Side-chain substitutions in a minibinder against a putative gamma-glutamylcyclotransferase

The target is a putative bacterial gamma-glutamylcyclotransferase.

Target sequence: MTDRLFVYGSLAPGRPNAHVLAEVPGTWEAATVRGALRQQGWGAAIGYPGIVVDEGGDEVAGFVFSSDELGAHWAHLDQFEGEGYVRMLVPAKLETGAIVQAYIYALSGNDLSQNPSGGG

Starting binder sequence: LNLSKEQKREVKYALIYLYRKLFQAAVKNGASEEELKRIAREARETIYPYYAEDEEPDYEIFLP

This is the structural model for those sequences.
Amino acid sequence: MTDRLFVYGSLAPGRPNAHVLAEVPGTWEAATVRGALRQQGWGAAIGYPGIVVDEGGDEVAGFVFSSDELGAHWAHLDQFEGEGYVRMLVPAKLETGAIVQAYIYALSGNDLSQNPSGGG
Amino acid sequence: LNLSKEQKREVKYALIYLYRKLFQAAVKNGASEEELKRIAREARETIYPYYAEDEEPDYEIFLP
Repeated sequence: MTDRLFVYGSLAPGRPNAHVLAEVPGTWEAATVRGALRQQGWGAAIGYPGIVVDEGGDEVAGFVFSSDELGAHWAHLDQFEGEGYVRMLVPAKLETGAIVQAYIYALSGNDLSQNPSGGG
Repeated sequence: LNLSKEQKREVKYALIYLYRKLFQAAVKNGASEEELKRIAREARETIYPYYAEDEEPDYEIFLP
């Protein structure tokens, strides 16, 4: 079964965590997913950086990784990304214009926007 | 420490993972913006020696 993962940061080729996927055979295609990107700039971001998926949002640039072996790696990837992200299916638009379904690690919309700064 | 290029790379990956987990735990525990910046700076300073000499450092270690 071919699964797809959309990455938009450190997991992408040449980025700091690219090694996490490097041993998984597959193919890479440039793509976009719609949402709002919360970035950690120098001193700007509070909380986890990541996308909040939103079909009405802007296009967030990234890559779709397609592999028949992703199924064997989801548990490791979920542990690597951690509990601040949820893995969910989203439509991704390839450069060809084709729409494919891909998994993404996204912010839940509640976890970081409701960070209790002492208010509980 | 006299580490090979491959050993430095492995240590770099382990440190990146450790700082990702530390940062995530700090966020979950309600750390201030100043504390999160301190963790990110410490990560950068600690990881830096393990980049290869011909490798440009990339410190975007948190975004998926």

No experiment stands behind the structures or binding outcomes described here; all are computed predictions.

1. On the matter of G30->W, predicted binding is essentially unaffected. Neither glycine nor tryptophan makes steady contact with the target from this binder loop, so the added ring apparently has nothing to grip. Binder A40 picks up a contact with target W42, to no evident benefit. The starting design remains the parent sequence.

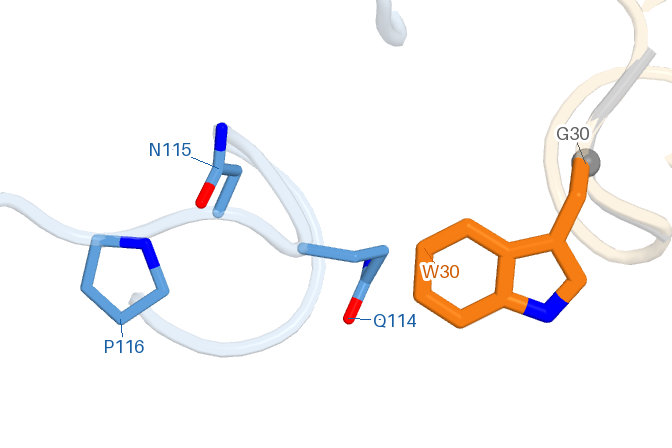
Binder G30->W with target Q114, N115 and P116, showing the old side chain in gray, the new one in orange and target residues in blue. The close-ups each come from a single predicted structure, whose polar contacts are dashed; the discussion ignores those that don't recur across predictions.

2. The expected effect of K21->E with R44->Q on affinity is detrimental. Binder K21, in the first helix, donates hydrogen bonds to the backbone of target Q79 and F80, which glutamate cannot do. Those bonds disappear, as does the packing of binder Y17 on target F80. Position 44 has no steady contact either way, making K21->E the likelier cause, and both substitutions are dropped.

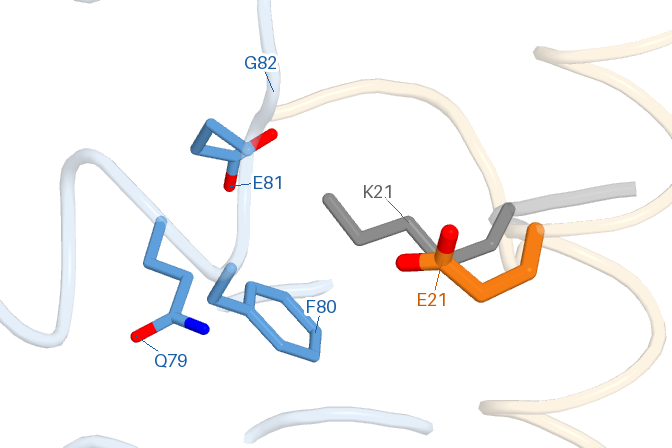
Binder K21->E with target Q79, F80, E81 and G82.

3. Here is what V27->F with I61->A does to this binder: it sharply lowers predicted affinity. In the parent sequence, V27 on the first helix rests against target G47 and Y48, and I61 in the C-terminal tail rests against target P16. The variant has no reliable placement on the target. Crowding at 27 or lost packing at 61 could be responsible, and neither change is kept.

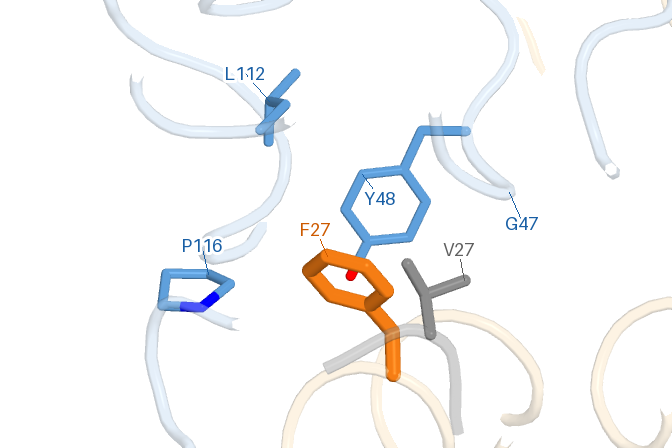
Binder V27->F with target G47, Y48, L112 and P116.

4. Judged against the parent sequence, the modelled hold of the R20->H, Q24->A variant is far looser. Binder R20 forms a salt bridge with target E81, packs against F80 and hydrogen-bonds to its backbone. Binder Q24 lies against target Y48 and bonds to the backbone of E81. The shorter replacements probably cannot sustain this network, and no dependable complex emerges. The parent sequence stands.

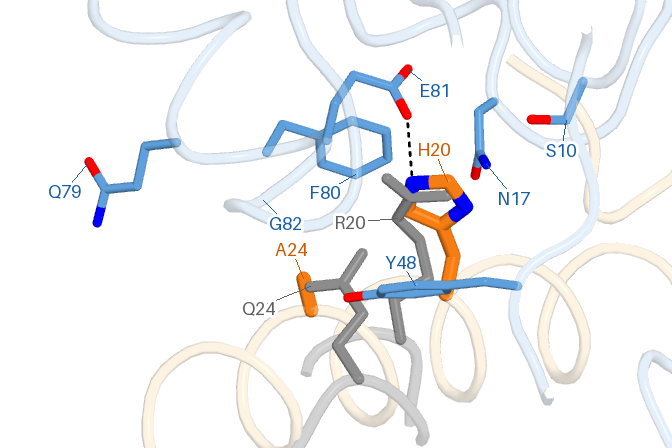
Binder R20->H and Q24->A with target residues including Y48, F80 and E81.

5. When K37->E and I61->F go into the binder, predicted affinity rises. In the second helix, K37 only grazes target G43, whereas E37 packs against target W42. Binder F61 keeps the packing on target P16 and the backbone bond to N17, and an aromatic face generally suits a proline ring. Binder P64 gains a backbone bond to target G9, while binder F62 loses one to target Y85. Either substitution may supply the gain, and both enter the parent sequence.

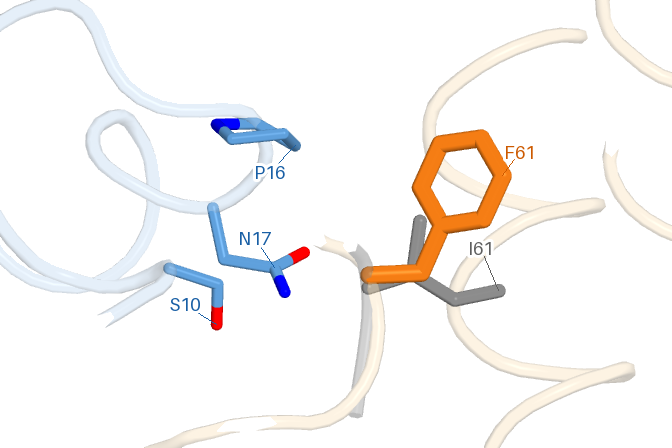
Binder I61->F with target S10, P16 and N17.

6. Predicted binding strength for the F62->Y variant seems far lower than for the parent sequence. F62, in the binder's tail, packs against target P49. Adding just a hydroxyl leaves the binding mode uncertain, a loss that this contact does not readily explain. The parent sequence keeps F62.

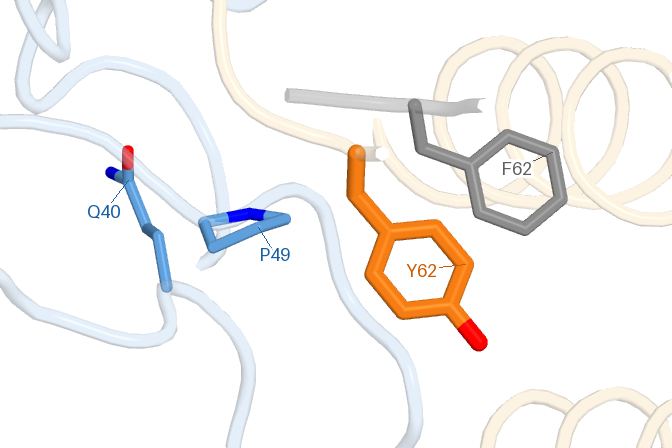
Binder F62->Y with target Q40 and P49.

7. On the matter of Y13->Q, F23->E, R44->Y and P64->A together, predicted binding suffers severely. Binder Y13 and F23 lie against target H19 and Q40 respectively, while R44 only brushes target W42. The binder's terminal P64 nestles among target Y8, E81, Y85 and Y105. Removing three packing rings plausibly explains why no convincing complex forms, though the blame cannot be divided. All four are discarded.

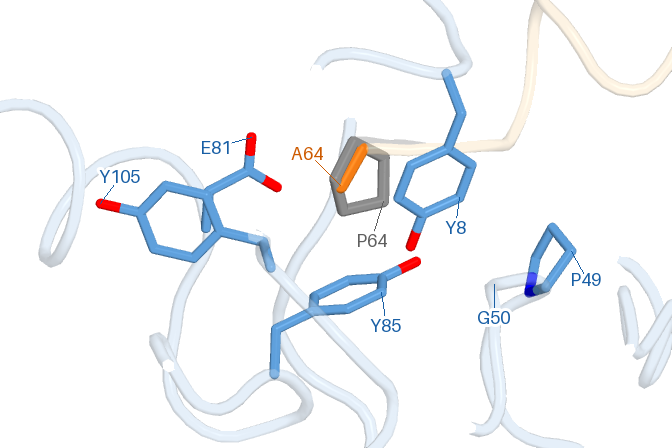
Binder P64->A with target residues including Y8, E81, Y85 and Y105.

8. The expected effect of F23->L on affinity is strongly detrimental. F23, on the binder's first helix, packs against target Q40, whereas leucine contacts W42. Binder F62 gains packing on target Y48, but binder V27 loses target G47, binder L63 loses target L37, and binder P64 loses its bond to target G9. These scattered changes suggest that the phenylalanine ring helps seat both helix and tail. F23 stays.

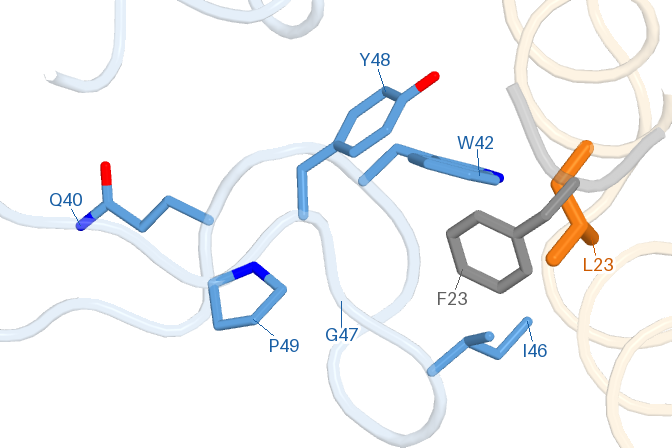
Binder F23->L with target residues including Q40, W42 and P49.

9. Here is what F23->E with Q24->N does: it greatly lowers predicted affinity. The binder trades the ring lying on target Q40 for a charge, and shortens the amide that reaches the backbone of target E81. The variant cannot be placed with confidence. Step 8 suggests that losing F23 could be enough, so the cost of asparagine is unknown. Neither is adopted.

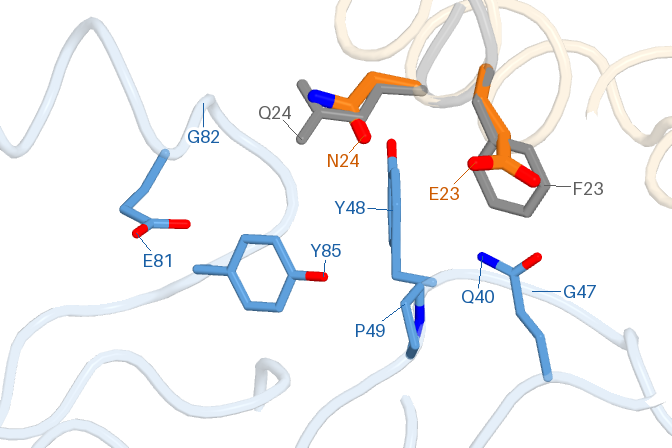
Binder Q24->N and F23->E, laid onto the earlier design's pose, with target residues including Q40, Y48 and E81.

10. Judged against the parent sequence, the modelled hold of the E10->A variant is neither firmer nor looser. This position in the binder's first helix makes no lasting target contact with either residue, and alanine suits a helix, which probably explains the tolerance. The parent sequence is unchanged.

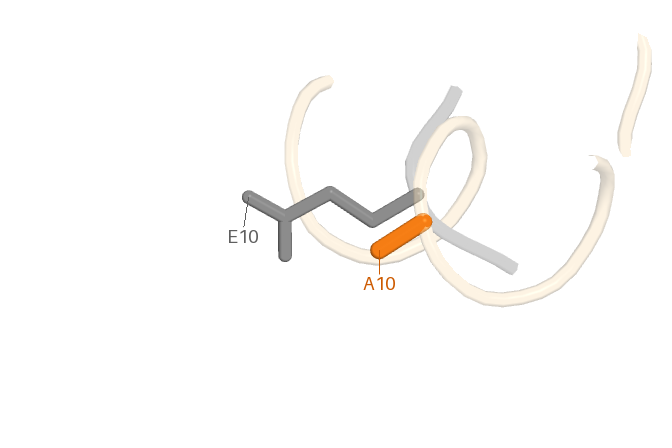
Binder E10->A, with no target residue close enough to be drawn.

11. When Y13->E, E37->R, F62->W and L63->Q go into the binder, predicted affinity falls steeply. Binder L63 fills a largely nonpolar pocket formed by target Y8, G9, L37, P49 and G50, where a polar amide is likely to fit poorly. The other three substitutions alter residues that rest on target H19, W42 and P49, so no single cause can be assigned. No reliable complex results, and the set is rejected.

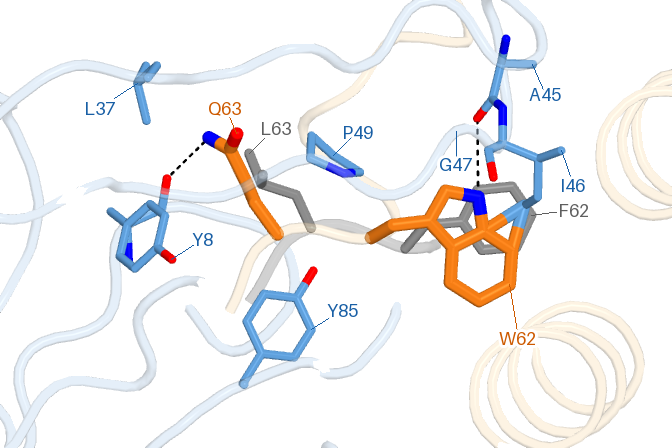
Binder L63->Q and F62->W with target residues including Y8, L37, P49 and Y85.

12. Predicted binding strength for the I16->V, D58->E, F62->Y, P64->T variant seems far below that of the parent sequence. Binder I16 only skims target P16 and N17, while binder D58 forms a salt bridge with target R15. Glutamate keeps that charge but lengthens its reach, and threonine removes the proline ring from among the target's tyrosines. With F62->Y also present, the uncertain binding mode has several possible sources. None is carried forward.

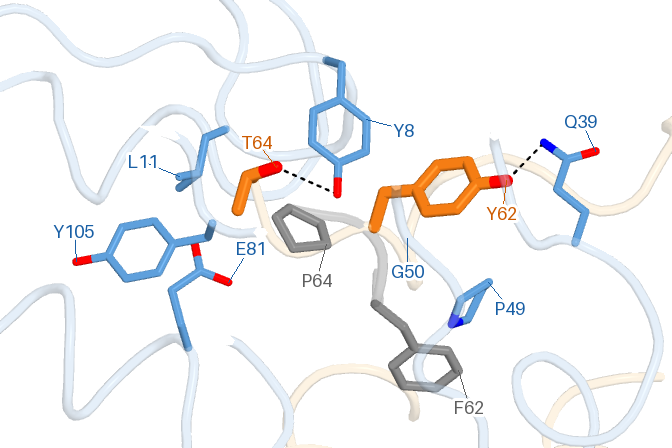
Binder P64->T and F62->Y with target residues including Y8, P49, E81 and Y105.

13. On the matter of I16->K with E33->S, predicted binding suffers badly. E33, in the binder's second helix, packs against target A45 and I46, which serine may be too short to reach. Binder I16 has little target contact, but a lysine there might disturb the binder's own packing. No trustworthy complex is available to distinguish these ideas, and both substitutions are dropped.

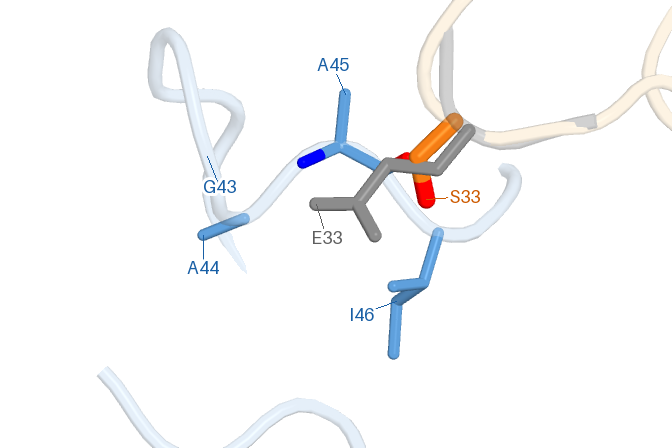
Binder E33->S, laid onto the earlier design's pose, with target G43, A44, A45 and I46.

14. The expected effect of A40->K, E60->D, F62->Y and L63->I together on affinity is beneficial. Binder D60 forms a salt bridge with target R15, where E60 merely packed. Binder I63 keeps the pocket contacts except target L37, along with the bonds to target S10. Binder P64 adds a backbone bond to target S10, and binder R20 adds packing on target E81. Binder K40 has no steady contact, and Y62 only brushes target P49 and Y85. The salt bridge may help, but no substitution is isolated. Since F62->Y is costly alone in step 6, its effect appears to depend on the accompanying changes. All four join the parent sequence.

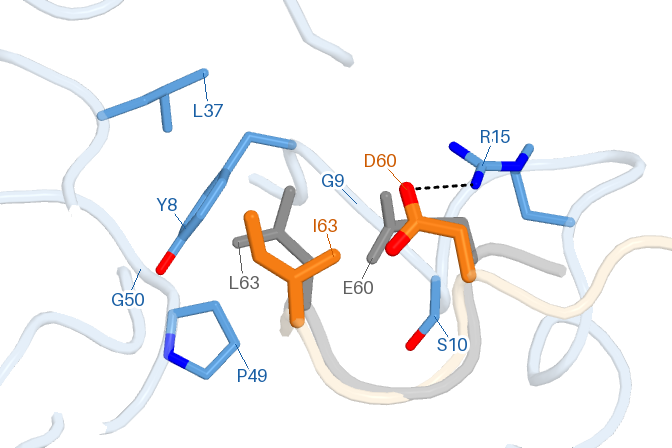
Binder L63->I and E60->D with target residues including Y8, S10, R15 and P49.

15. Here is what Y17->H with F61->L does: it lowers predicted affinity markedly. Binder Y17 packs against target F80, and binder F61 against target P16. Both replacements offer less nonpolar surface, which may be why the variant finds no dependable position on the target. Their shares are unknown, and the parent sequence keeps both original residues.

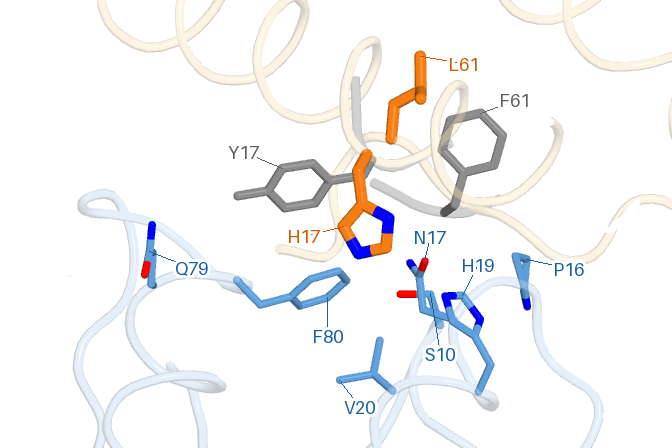
Binder F61->L and Y17->H, laid onto the earlier design's pose, with target residues including P16, N17 and F80.

16. Judged against the parent sequence, the modelled hold of the L36->V variant is firmer. L36, in the binder's second helix, grazes target I46, and valine grazes both I46 and Q40. Such light contacts hardly explain the gain, although a smaller side chain may let the helix settle more comfortably. V36 enters the parent sequence.

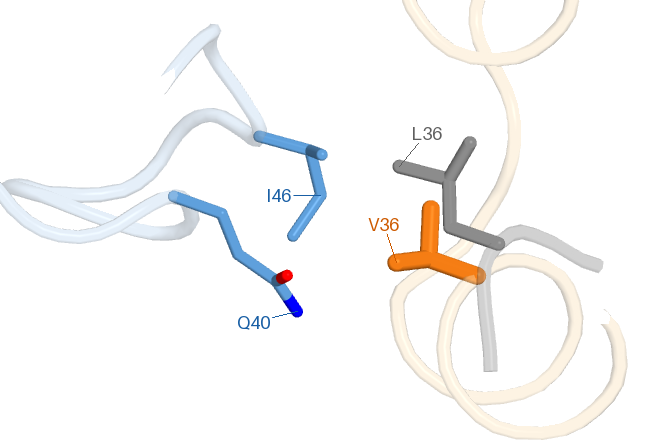
Binder L36->V with target Q40 and I46.

17. When Y13->P, K28->A, F61->L and Y62->F go into the binder, predicted affinity falls sharply. Binder A28 cannot form the salt bridge that K28 makes with target E83. Binder P13 still touches target H19, but proline tends to disrupt a helix. Binder L61 retains the contacts with target P16 and N17, and binder F62 packs on target P49. Binder I16 and K40 gain packing on target P16 and Q40 respectively. The lost charge pair and a strained helix are plausible causes, and the set is discarded.

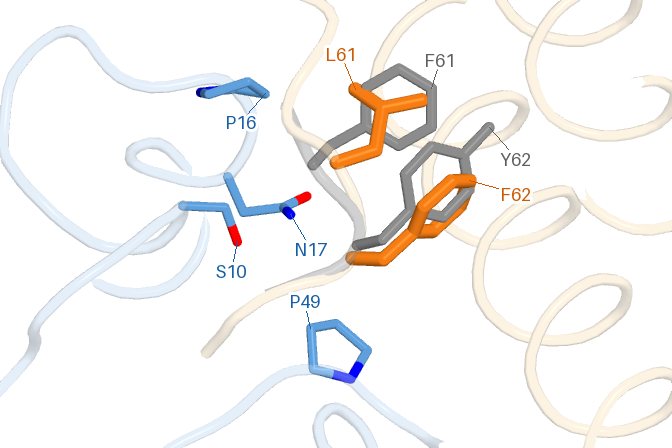
Binder F61->L and Y62->F with target S10, P16, N17 and P49.

The best design is the parent sequence from step 16, carrying L36->V, K37->E, A40->K, E60->D, F61 from I61->F, F62->Y and L63->I. It is predicted to bind far better than the starting design, with a confidently modelled interface.

Final binder sequence: LNLSKEQKREVKYALIYLYRKLFQAAVKNGASEEEVERIKREARETIYPYYAEDEEPDYDFYIP

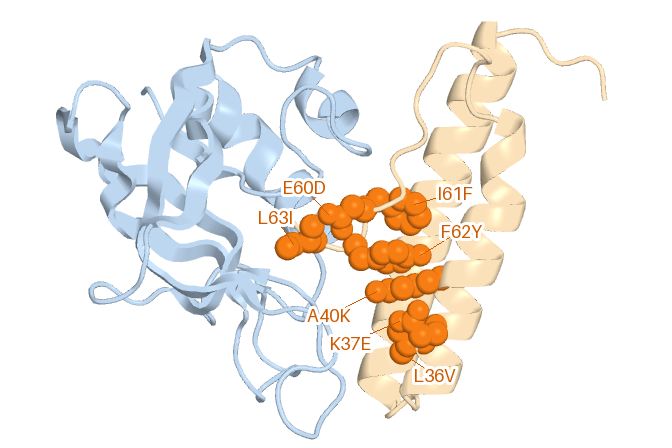
The whole final complex, with the target in pale blue, the binder in pale orange and side chains that differ from the start as orange spheres.

The predictions favor a binder that grips this target with its first helix and its tail. On the helix, they favor aromatic residues at 13, 17 and 23, against target H19, F80 and Q40/P49, and a compact valine at 27 against target I46 to Y48. Long polar side chains complete this face: binder R20 and K28 pair with target E81 and E83, while K21 and Q24 bond to the target backbone from Q79 to E81. On the second helix, they favor valine over leucine at 36 and retain E33 against target I46.

In the tail, the predictions favor aspartates at 58 and 60 beside target R15, phenylalanine at 61 on target P16, a branched nonpolar residue at 63 in the pocket by target Y8 and P49, and proline at 64 among the target's tyrosines. Most of these preferences rest on grouped substitutions and modelled contacts, so they are tentative.

The changes to avoid, by the same predictions, are replacing F23 with leucine, introducing Y62 on its own, and combinations that remove the helix's positive charges, strip packing rings or put a polar residue at 63. Substitutions at binder positions 10 and 30, which make no steady target contact, offer no expected gain.